The target is SKP1-like protein 1A from Arabidopsis thaliana.

Target sequence: MSAKKIVLKSSDGESFEVEEAVALESQTIAHMVEDDCVDNGVPLPNVTSKILAKVIEYCKRHVEAAASKAEAVEGAATSDDDLKAWDADFMKIDQATLFELILAANYLNIKNLLDLTCQTVADMIKGKTPEEIRTTFNIKNDFTPEEEEEVRRENQWAFE

Starting minibinder sequence: MSLYEELREFIKKDPELKKYAKEALEIAFELAEFFPGVDPETRLVIMKHLFKKIVKVIEEEAQQ

Predicted complex (target, then binder):
């Protein structure tokens, strides 16, 4: 008898069969499993197959890392540095994918992934001015001059 | 309530966030535009999380 499998269905119609432990990295999916609502697969209408594949890849590596650590004898090395290096390599993705992962991690309530992706964004902006950030992310400022002045005025307390 | 108003109230509740609020608010507003079409509640949750990370980065730079 193999371990229990959960079928995840992406917004664009692909099915992914994963180990239950992998699926339970998502608290959103865990609640659906708890409610026994998974007989026909767990629909994820807000996550495309491309992004879901990345989420599954992350969750699988972290479940494997947790299992390996649990098997380690006290004093024997299971290197957390290997997982940190894997996470860093995992974040070598384009910016559009990074922001899609933020949305997915939030929707699926995968705290570790949300933390990793948001930290990656913060590291990318380290030491940059607002203008440099707009250039880095190709963002257009949608505020009118009036809106910008209102923000500055209402945040006068922050400038003291 | 607008995203801006909710972020302002979030910052006011934490003295450490207020200390770096000017820089962090400017950055947070630039990044909020990266999520067009996302519902306001989801944008707010994400922006609060990002804002905390950004403040930590700014704080570490200021203490060097």
């Amino acid at each position: 008898m193999s371990a229990k499998k959960i079928v995840l269905k992406s917004s664009d119609g692909e099915s992914f069969e994963v180990e239950e432990a992998v699926a339970l990295e998502s608290q959103t999916i865990a609640h659906m499993v708890e409610d026994d609502c998974v007989d026909n697969g767990v629909p994820l209408p807000n996550v495309t197959s491309k992004i879901l594949a990345k989420v599954i890849e992350y969750c699988k590596r972290h479940v494997e890392a947790a299992a390996s650590k649990a098997e380690a004898v006290e004093g024997a090395a299971t290197s957390d540095d290997d997982l940190k290096a894997w996470d860093a390599d995992f974040m070598k993705i384009d910016q559009a994918t990074l922001f899609e992962l933020i949305l997915a991690a939030n929707y699926l309530n995968i705290k570790n992934l949300l933390d990793l992706t948001c930290q990656t964004v913060a590291d990318m902006i380290k030491g940059k001015t607002p203008e440099e950030i707009r250039t880095t992310f190709n963002i257009k400022n949608d505020f009118t001059p009036e809106e910008e002045e209102e923000v500055r005025r209402e945040n006068q307390w922050a400038f003291e | 309530m607008s995203l801006y108003e909710e972020l302002r109230e979030f910052i006011k509740k934490d003295p450490e966030l207020k200390k770096y609020a000017k820089e962090a608010l400017e950055i947070a507003f630039e990044l909020a535009e990266f999520f067009p079409g996302v519902d306001p509640e989801t944008r707010l949750v994400i922006m609060k999380h990002l804002f905390k990370k950004i403040v930590k980065v700014i704080e570490e730079e200021a203490q060097q």

Every structure and binding outcome here is computed, and none is measured.

The first step makes T42E and K53A in the binder's third helix. After these substitutions, the binder is predicted to bind about as before. A53 gives up lysine's salt bridge to target D115 and its contact with C118, keeping only Q119. Binder E42 makes a backbone hydrogen bond to target N106, which threonine only grazed, and binder H49 gains a hydrogen bond to target D115. Gains may offset losses, and the starting design remains the incumbent.

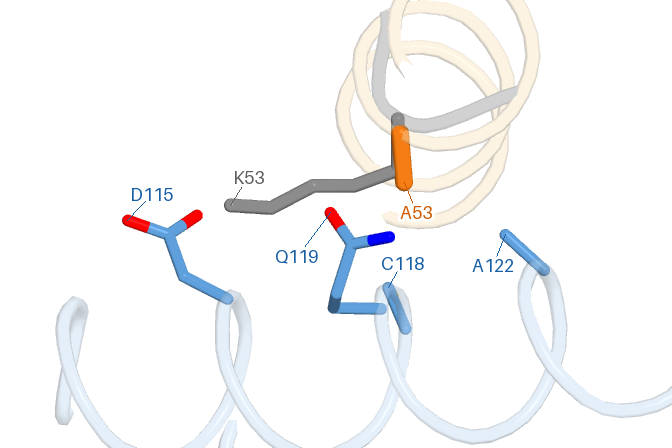
K53A beside target D115, C118, Q119 and A122, with the old side chain gray, the new one orange and target residues blue. The close-ups each come from a single predicted structure, whose polar contacts are dashed; the text follows the consensus of the predictions, so the two can differ.

Consequence of K18Y and K22G: essentially preserved binding, as modelled. In the binder's loop, tyrosine rests against target W157 as lysine did. In the second helix, G22 trades side-chain contact with target F159 for a hydrogen bond between its backbone and that of A158. Neither lysine seems essential in this pairing, and neither substitution is kept.

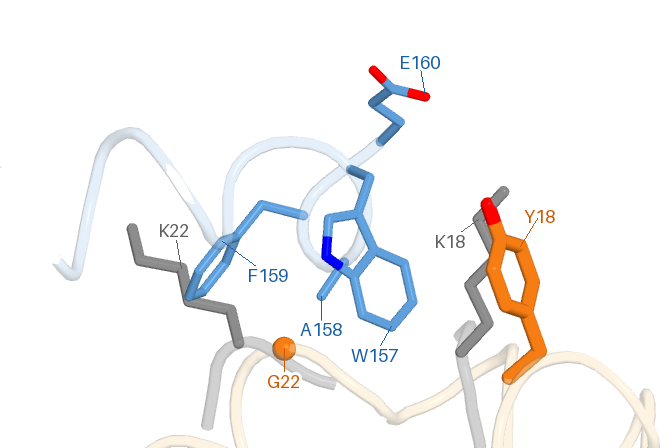
K18Y and K22G with target W157, A158, F159 and E160.

L50V is predicted to impair binding. From the third helix, leucine reaches target C118 and V121, whereas the shorter valine reaches only C118. This hydrophobic patch appears to need leucine's length, and valine is also less comfortable in a helix. L50 stays.

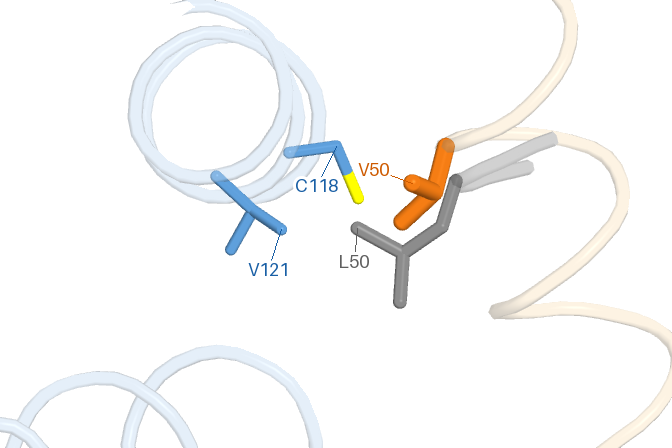
L50V opposite target C118 and V121.

Following E33K and E61L, computed binding to the target is enhanced. Binder E33, in the second helix, hydrogen bonds to the backbone of target D142 but also puts like charges close together. K33 instead lies against target I139, N141 and F143, while binder R43 forms a salt bridge with D142. Near the binder's end, L61 loses glutamate's contact with target K126 and hydrogen bond to G127. Relief of repulsion is a plausible cause, though neither substitution is isolated. Both enter the incumbent.

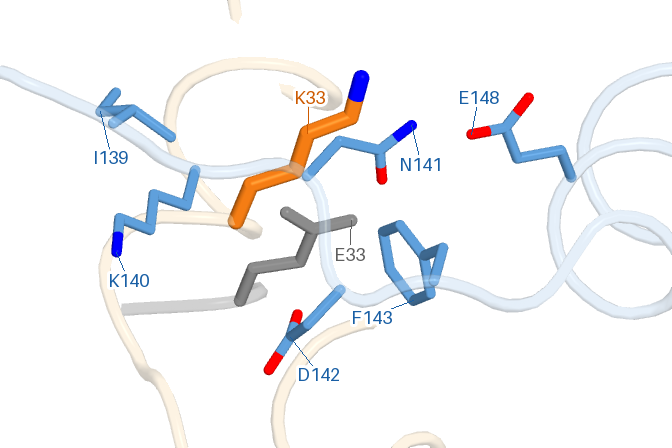
E33K among target I139, N141, D142 and F143.

With E30L applied, binding is expected to be reduced. The second-helix glutamate forms a salt bridge with target R134, while leucine leaves that arginine and touches P130. The new nonpolar contact apparently does not repay the loss, so E30 is retained.

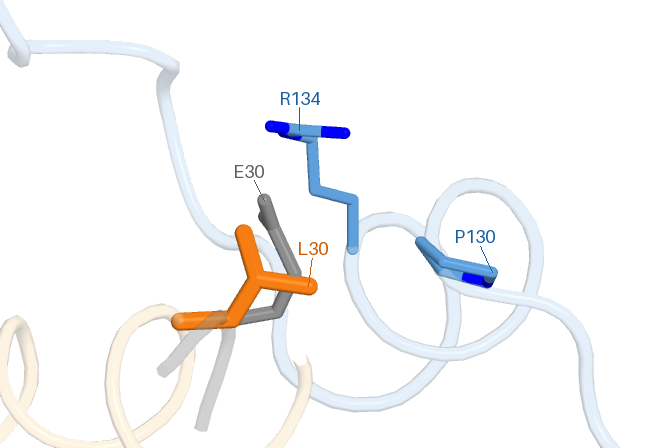
E30L near target P130 and R134.

Flagging K18M with L31Y: predicted to be far looser than the incumbent. Beforehand, binder K18 only brushes target W157, while L31 nestles among V121, I133 and F137. The variant cannot be placed reliably on the target, so its contacts are unknown. A larger ring bearing a hydroxyl may fit poorly in leucine's hydrophobic site, but K18M could contribute. Both are dropped.

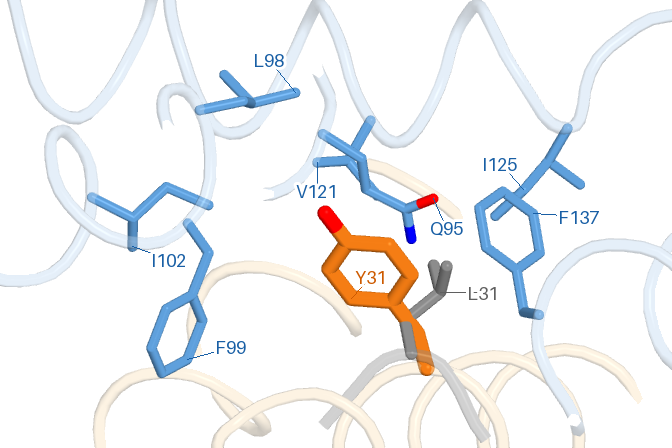
L31Y with target residues including F99, I102, V121 and F137.

After F29M, the binder is predicted to bind tighter. Methionine keeps this second-helix position against target F143 and V151 and exchanges E148 for R152. Nearby, binder A32 gains contact with target F143, and binder K33 takes over from R43 in pairing with target D142. A flexible side chain may let the helix settle better than a rigid ring does. F29M is carried forward.

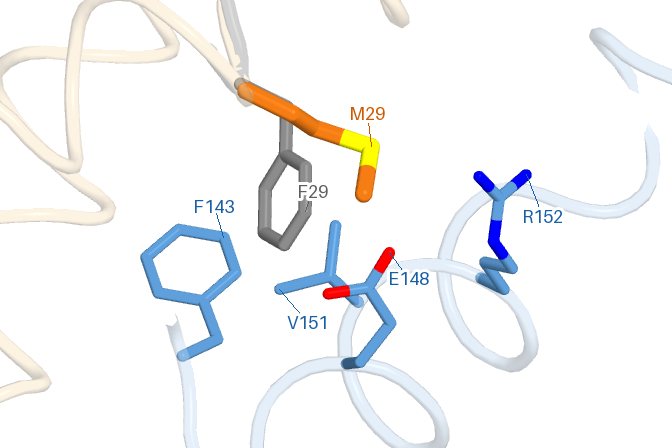
F29M beside target F143, E148, V151 and R152.

Consequence of I11V and E30Q: weakened binding in the prediction. In the first helix, V11 still meets target W157. Q30 touches target F143 and stays against R134, but leaves P130 and replaces the salt bridge with a hydrogen bond. That weaker pairing is a reasonable suspect, although this step cannot separate the substitutions. The incumbent stands.

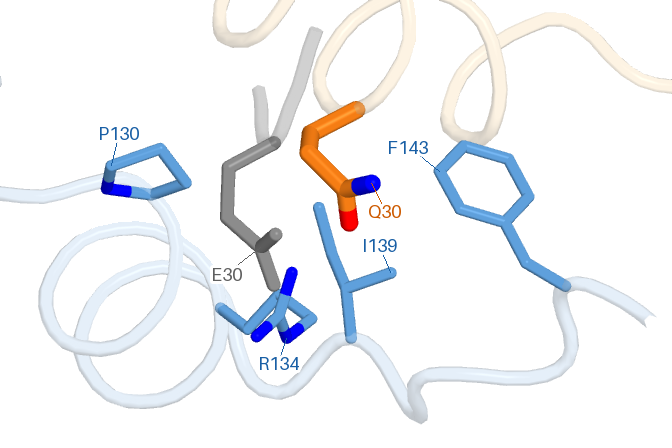
E30Q with target P130, R134, I139 and F143.

Y4R probably impairs binding, though this prediction is uncertain. In the first helix, tyrosine lies against target E154 and N155, whereas arginine touches V151 and forms salt bridges with E150 and E154. The charges match, but binder I11 loses target W157, and binder L25 loses target N155 and F159. Those losses may outweigh the new pairs, and Y4 stays in this step.

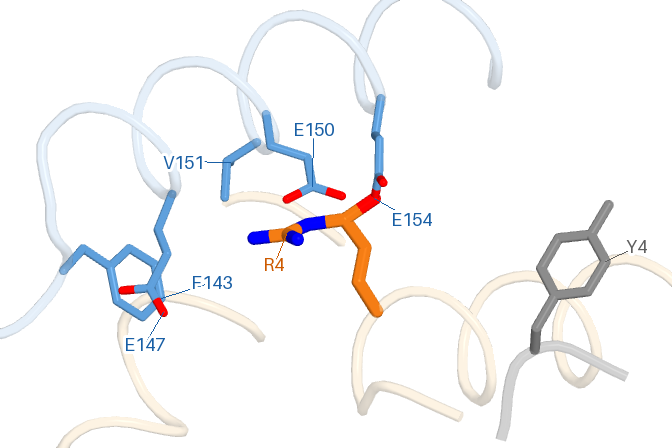
Y4R near target E150, V151 and E154, with the old binder laid onto the new pose.

Following K18F, modelled binding is greatly reduced. The loop lysine rests on target W157, while phenylalanine meets A158 and F159 and the whole binder shifts. Binder K22 loses target F159, and binder L25 loses target N155. Since tyrosine was tolerated here alongside K22G, the rearrangement seems a better explanation than any general objection to a ring. K18 is kept.

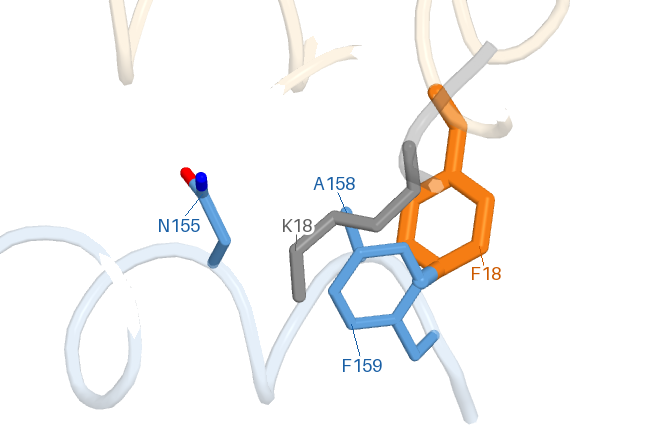
K18F near target N155, A158 and F159, with the old binder laid onto the new pose.

With K22M and K53R applied, binding is expected to be greatly reduced. M22 keeps target F159 and adds N155. R53 stays against target D115 and C118, with a salt bridge to D115 and a hydrogen bond to Q119. These favorable-looking contacts do not explain the result. Losses elsewhere may matter, as binder L25 leaves target N155 and F159, and binder M29 leaves target V151. Neither substitution is adopted.

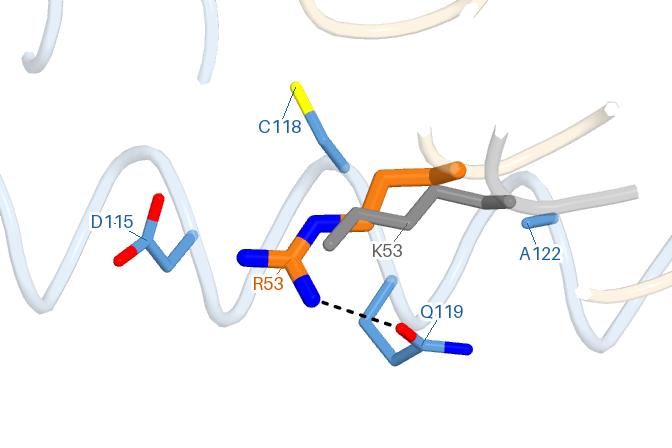
K53R opposite target D115, C118, Q119 and A122.

Flagging E30I: predicted to be slightly tighter than the incumbent. Isoleucine forfeits the salt bridge to target R134, yet stays against both P130 and R134 and adds I139 and F143. Leucine here reached only P130, and glutamine offered a polar tip. Broader nonpolar packing from the branched isoleucine may therefore just outweigh the lost charge pair. E30I joins the incumbent.

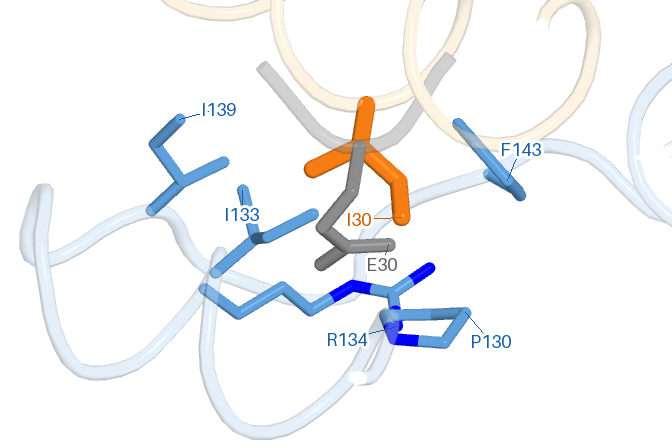
E30I among target P130, I133, R134, I139 and F143.

After Y4R, F34K and T42Q, the binder is predicted to bind tighter. R4 moves from tyrosine's contact with target E150 to V151 and E154. K34 preserves phenylalanine's contacts with target F99 and I139, presumably through its hydrocarbon stem, and also touches F137 and hydrogen bonds to its backbone. Q42 turns a glancing contact with target N106 into a backbone hydrogen bond. Y4R alone looked unfavorable in an earlier incumbent, but credit here cannot be assigned. All three are carried forward.

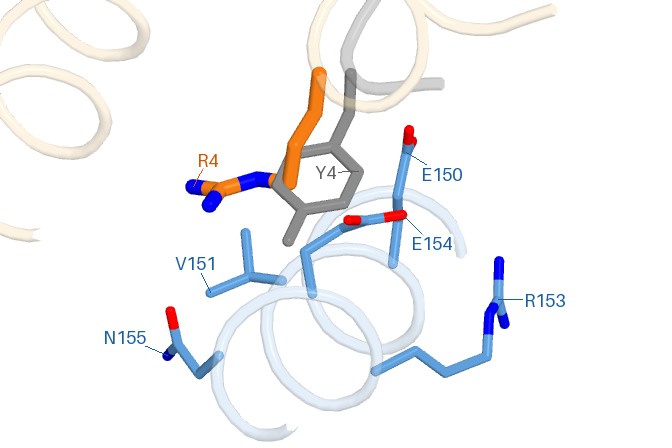
Y4R with target E150, V151, R153, E154 and N155.

Consequence of E6R and V45N: slightly strengthened binding, as computed. Binder position 6 has no lasting contact with the target in either form. In the third helix, N45 hydrogen bonds to target N106, where valine merely rested against it. Pairing amides is chemically sensible, though the charge reversal at position 6 could also act at a distance. Both are kept.

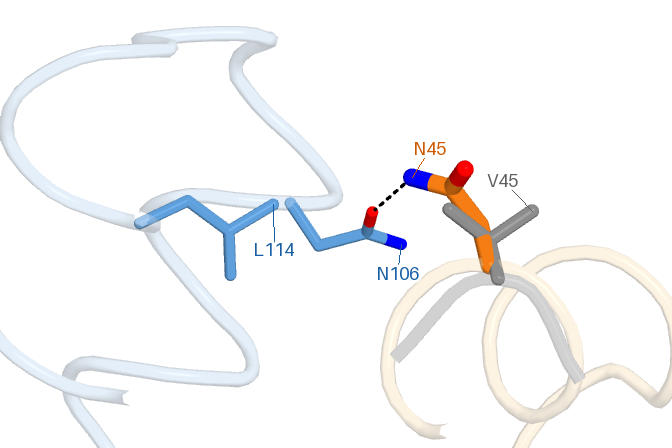
V45N beside target N106 and L114.

R4F with L61Q is predicted to make little difference to binding. F4 exchanges arginine's salt bridge to target E154 for packing across E150, V151 and E154. Q61 only skims target K126 and G127, where leucine leaned on K126. Added surface contact may balance these losses, and the incumbent is unchanged.

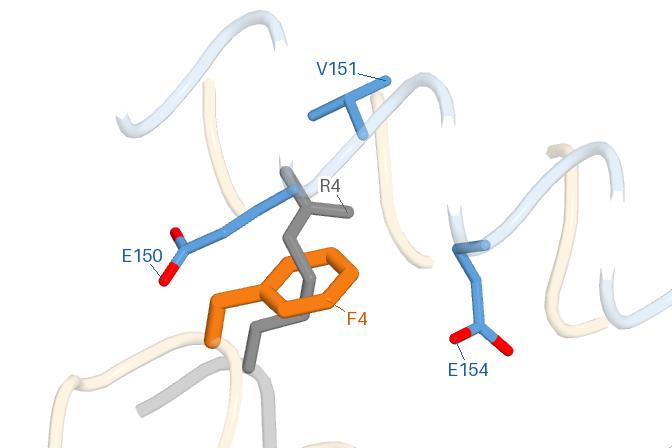
R4F against target E150, V151 and E154.

Following K18R, K22E and K34Q, modelled binding is essentially unaltered. Binder position 18 holds no stable target contact before or after, and E22 meets target W157 in place of a faint touch on F159. Q34 reproduces lysine's contacts with target F99 and I139 and its hydrogen bond to the F137 backbone. This suggests that a long hydrogen-bond donor serves here without a charge. None of the three is kept.

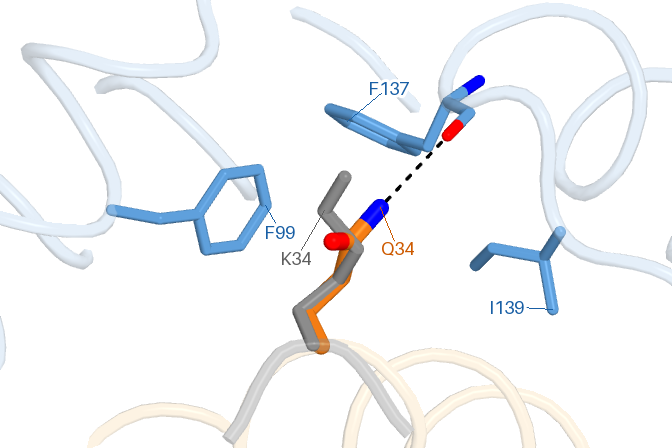
K34Q with target F99, F137 and I139.

With I11L, E26K and L31W applied, binding is expected to be greatly reduced. L11 loses target F159, and K26 leaves target P130 for F143 and a salt bridge with D142. W31 keeps target V121 and F137 and extends to L98, F99 and I102. The binder shifts, however, and its I30 comes away from target P130 and R134. Together with the L31Y step, this hints that position 31 has little room for bulk, although neither ring is tested alone. All three are dropped.

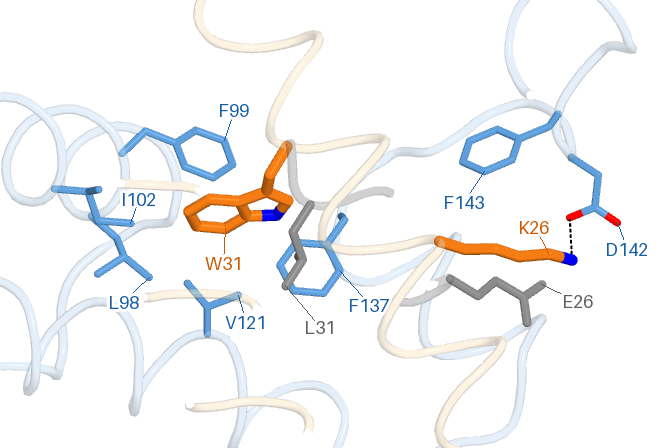
L31W and E26K with target L98, F99, I102, V121, F137, D142 and F143.

Flagging A21L, K22M and L61A: predicted to be looser than the incumbent. The small A21 fits against target F159, whereas leucine finds no stable partner. M22 swaps a faint touch on target F159 for equally faint ones on E154 and N155, and A61 retains little of leucine's contact with target K126. Thinner packing at both sites may explain the decline, and the incumbent stands.

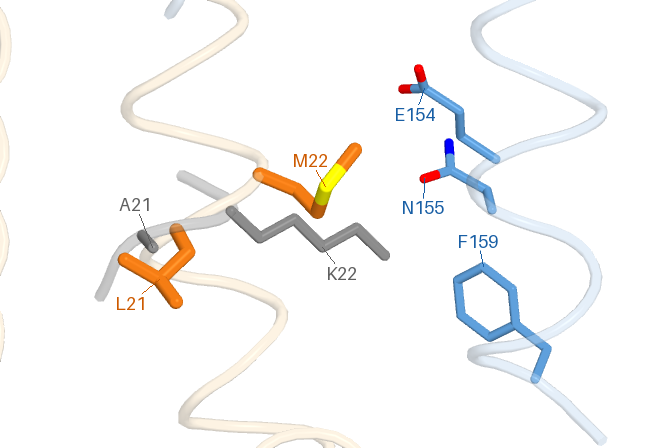
K22M and A21L near target E154, N155 and F159.

After I11V alone, the binder is predicted to bind about as before. The shorter valine loses target F159, while binder R4 gains target V151 and binder L25 gains target E154. This tolerance points toward E30Q as the cause of the earlier paired loss, although the surrounding sequence has since changed. I11 stays.

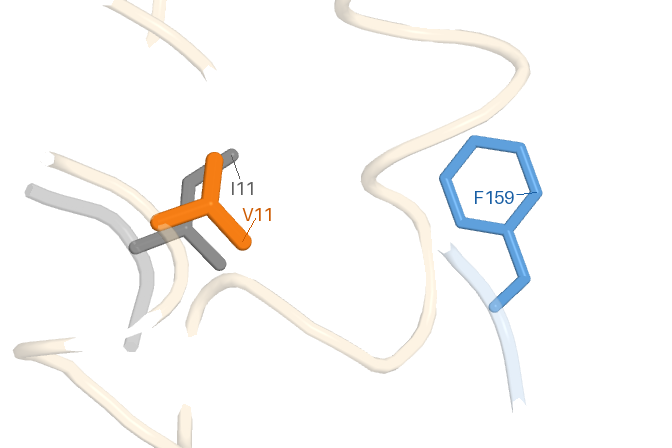
I11V beside target F159.

The best design is the incumbent established by the E6R and V45N step. It carries Y4R, E6R, F29M, E30I, E33K, F34K, T42Q, V45N and E61L. It is predicted to bind far better than the start, and its interface is modelled with confidence.

Final sequence: MSLRERLREFIKKDPELKKYAKEALEIAMILAKKFPGVDPEQRLNIMKHLFKKIVKVIEELAQQ

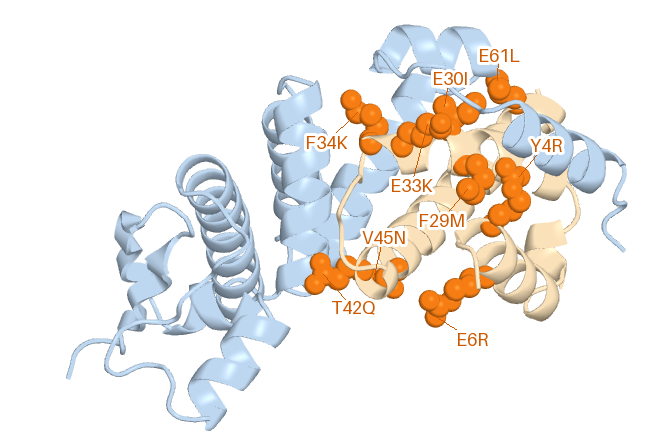
The whole final complex, with the target pale blue, the binder pale orange and side chains that differ from the start as orange spheres.

For this target, the predictions favor a hydrophobic core supplied by the binder's second and third helices and the loop between them. Binder I27, L31, L50, I54 and V57 cover target C118, V121, A122, I125, I133 and F137, while binder F35, V38 and I46 cover target F99, I102 and L103. Most of these are never varied, so their roles rest on modelled contacts. Leucine is favored at binder positions 31 and 50. Position 30 does best with isoleucine spanning target P130, R134 and I139, closely followed by a salt-bridging glutamate, and position 29 prefers methionine to phenylalanine.

Around that core, the favored designs have lysine at binder position 33 facing target D142, a long hydrogen-bond donor at 34, and polar residues at 42 and 45 near target N106. Binder R4 and R8 pair with target E154, and binder K53 with target D115, although positions 4 and 53 tolerate uncharged replacements in some combinations. A small residue at binder position 21 appears to suit target F159.

The predictions argue against shortening binder L50, placing leucine or probably glutamine at 30, and introducing phenylalanine at 18. Large aromatics at 31 and methionine at 22 also warrant caution, though they appear only alongside other substitutions. An added salt bridge or larger side chain seems a poor bargain when it displaces packing elsewhere.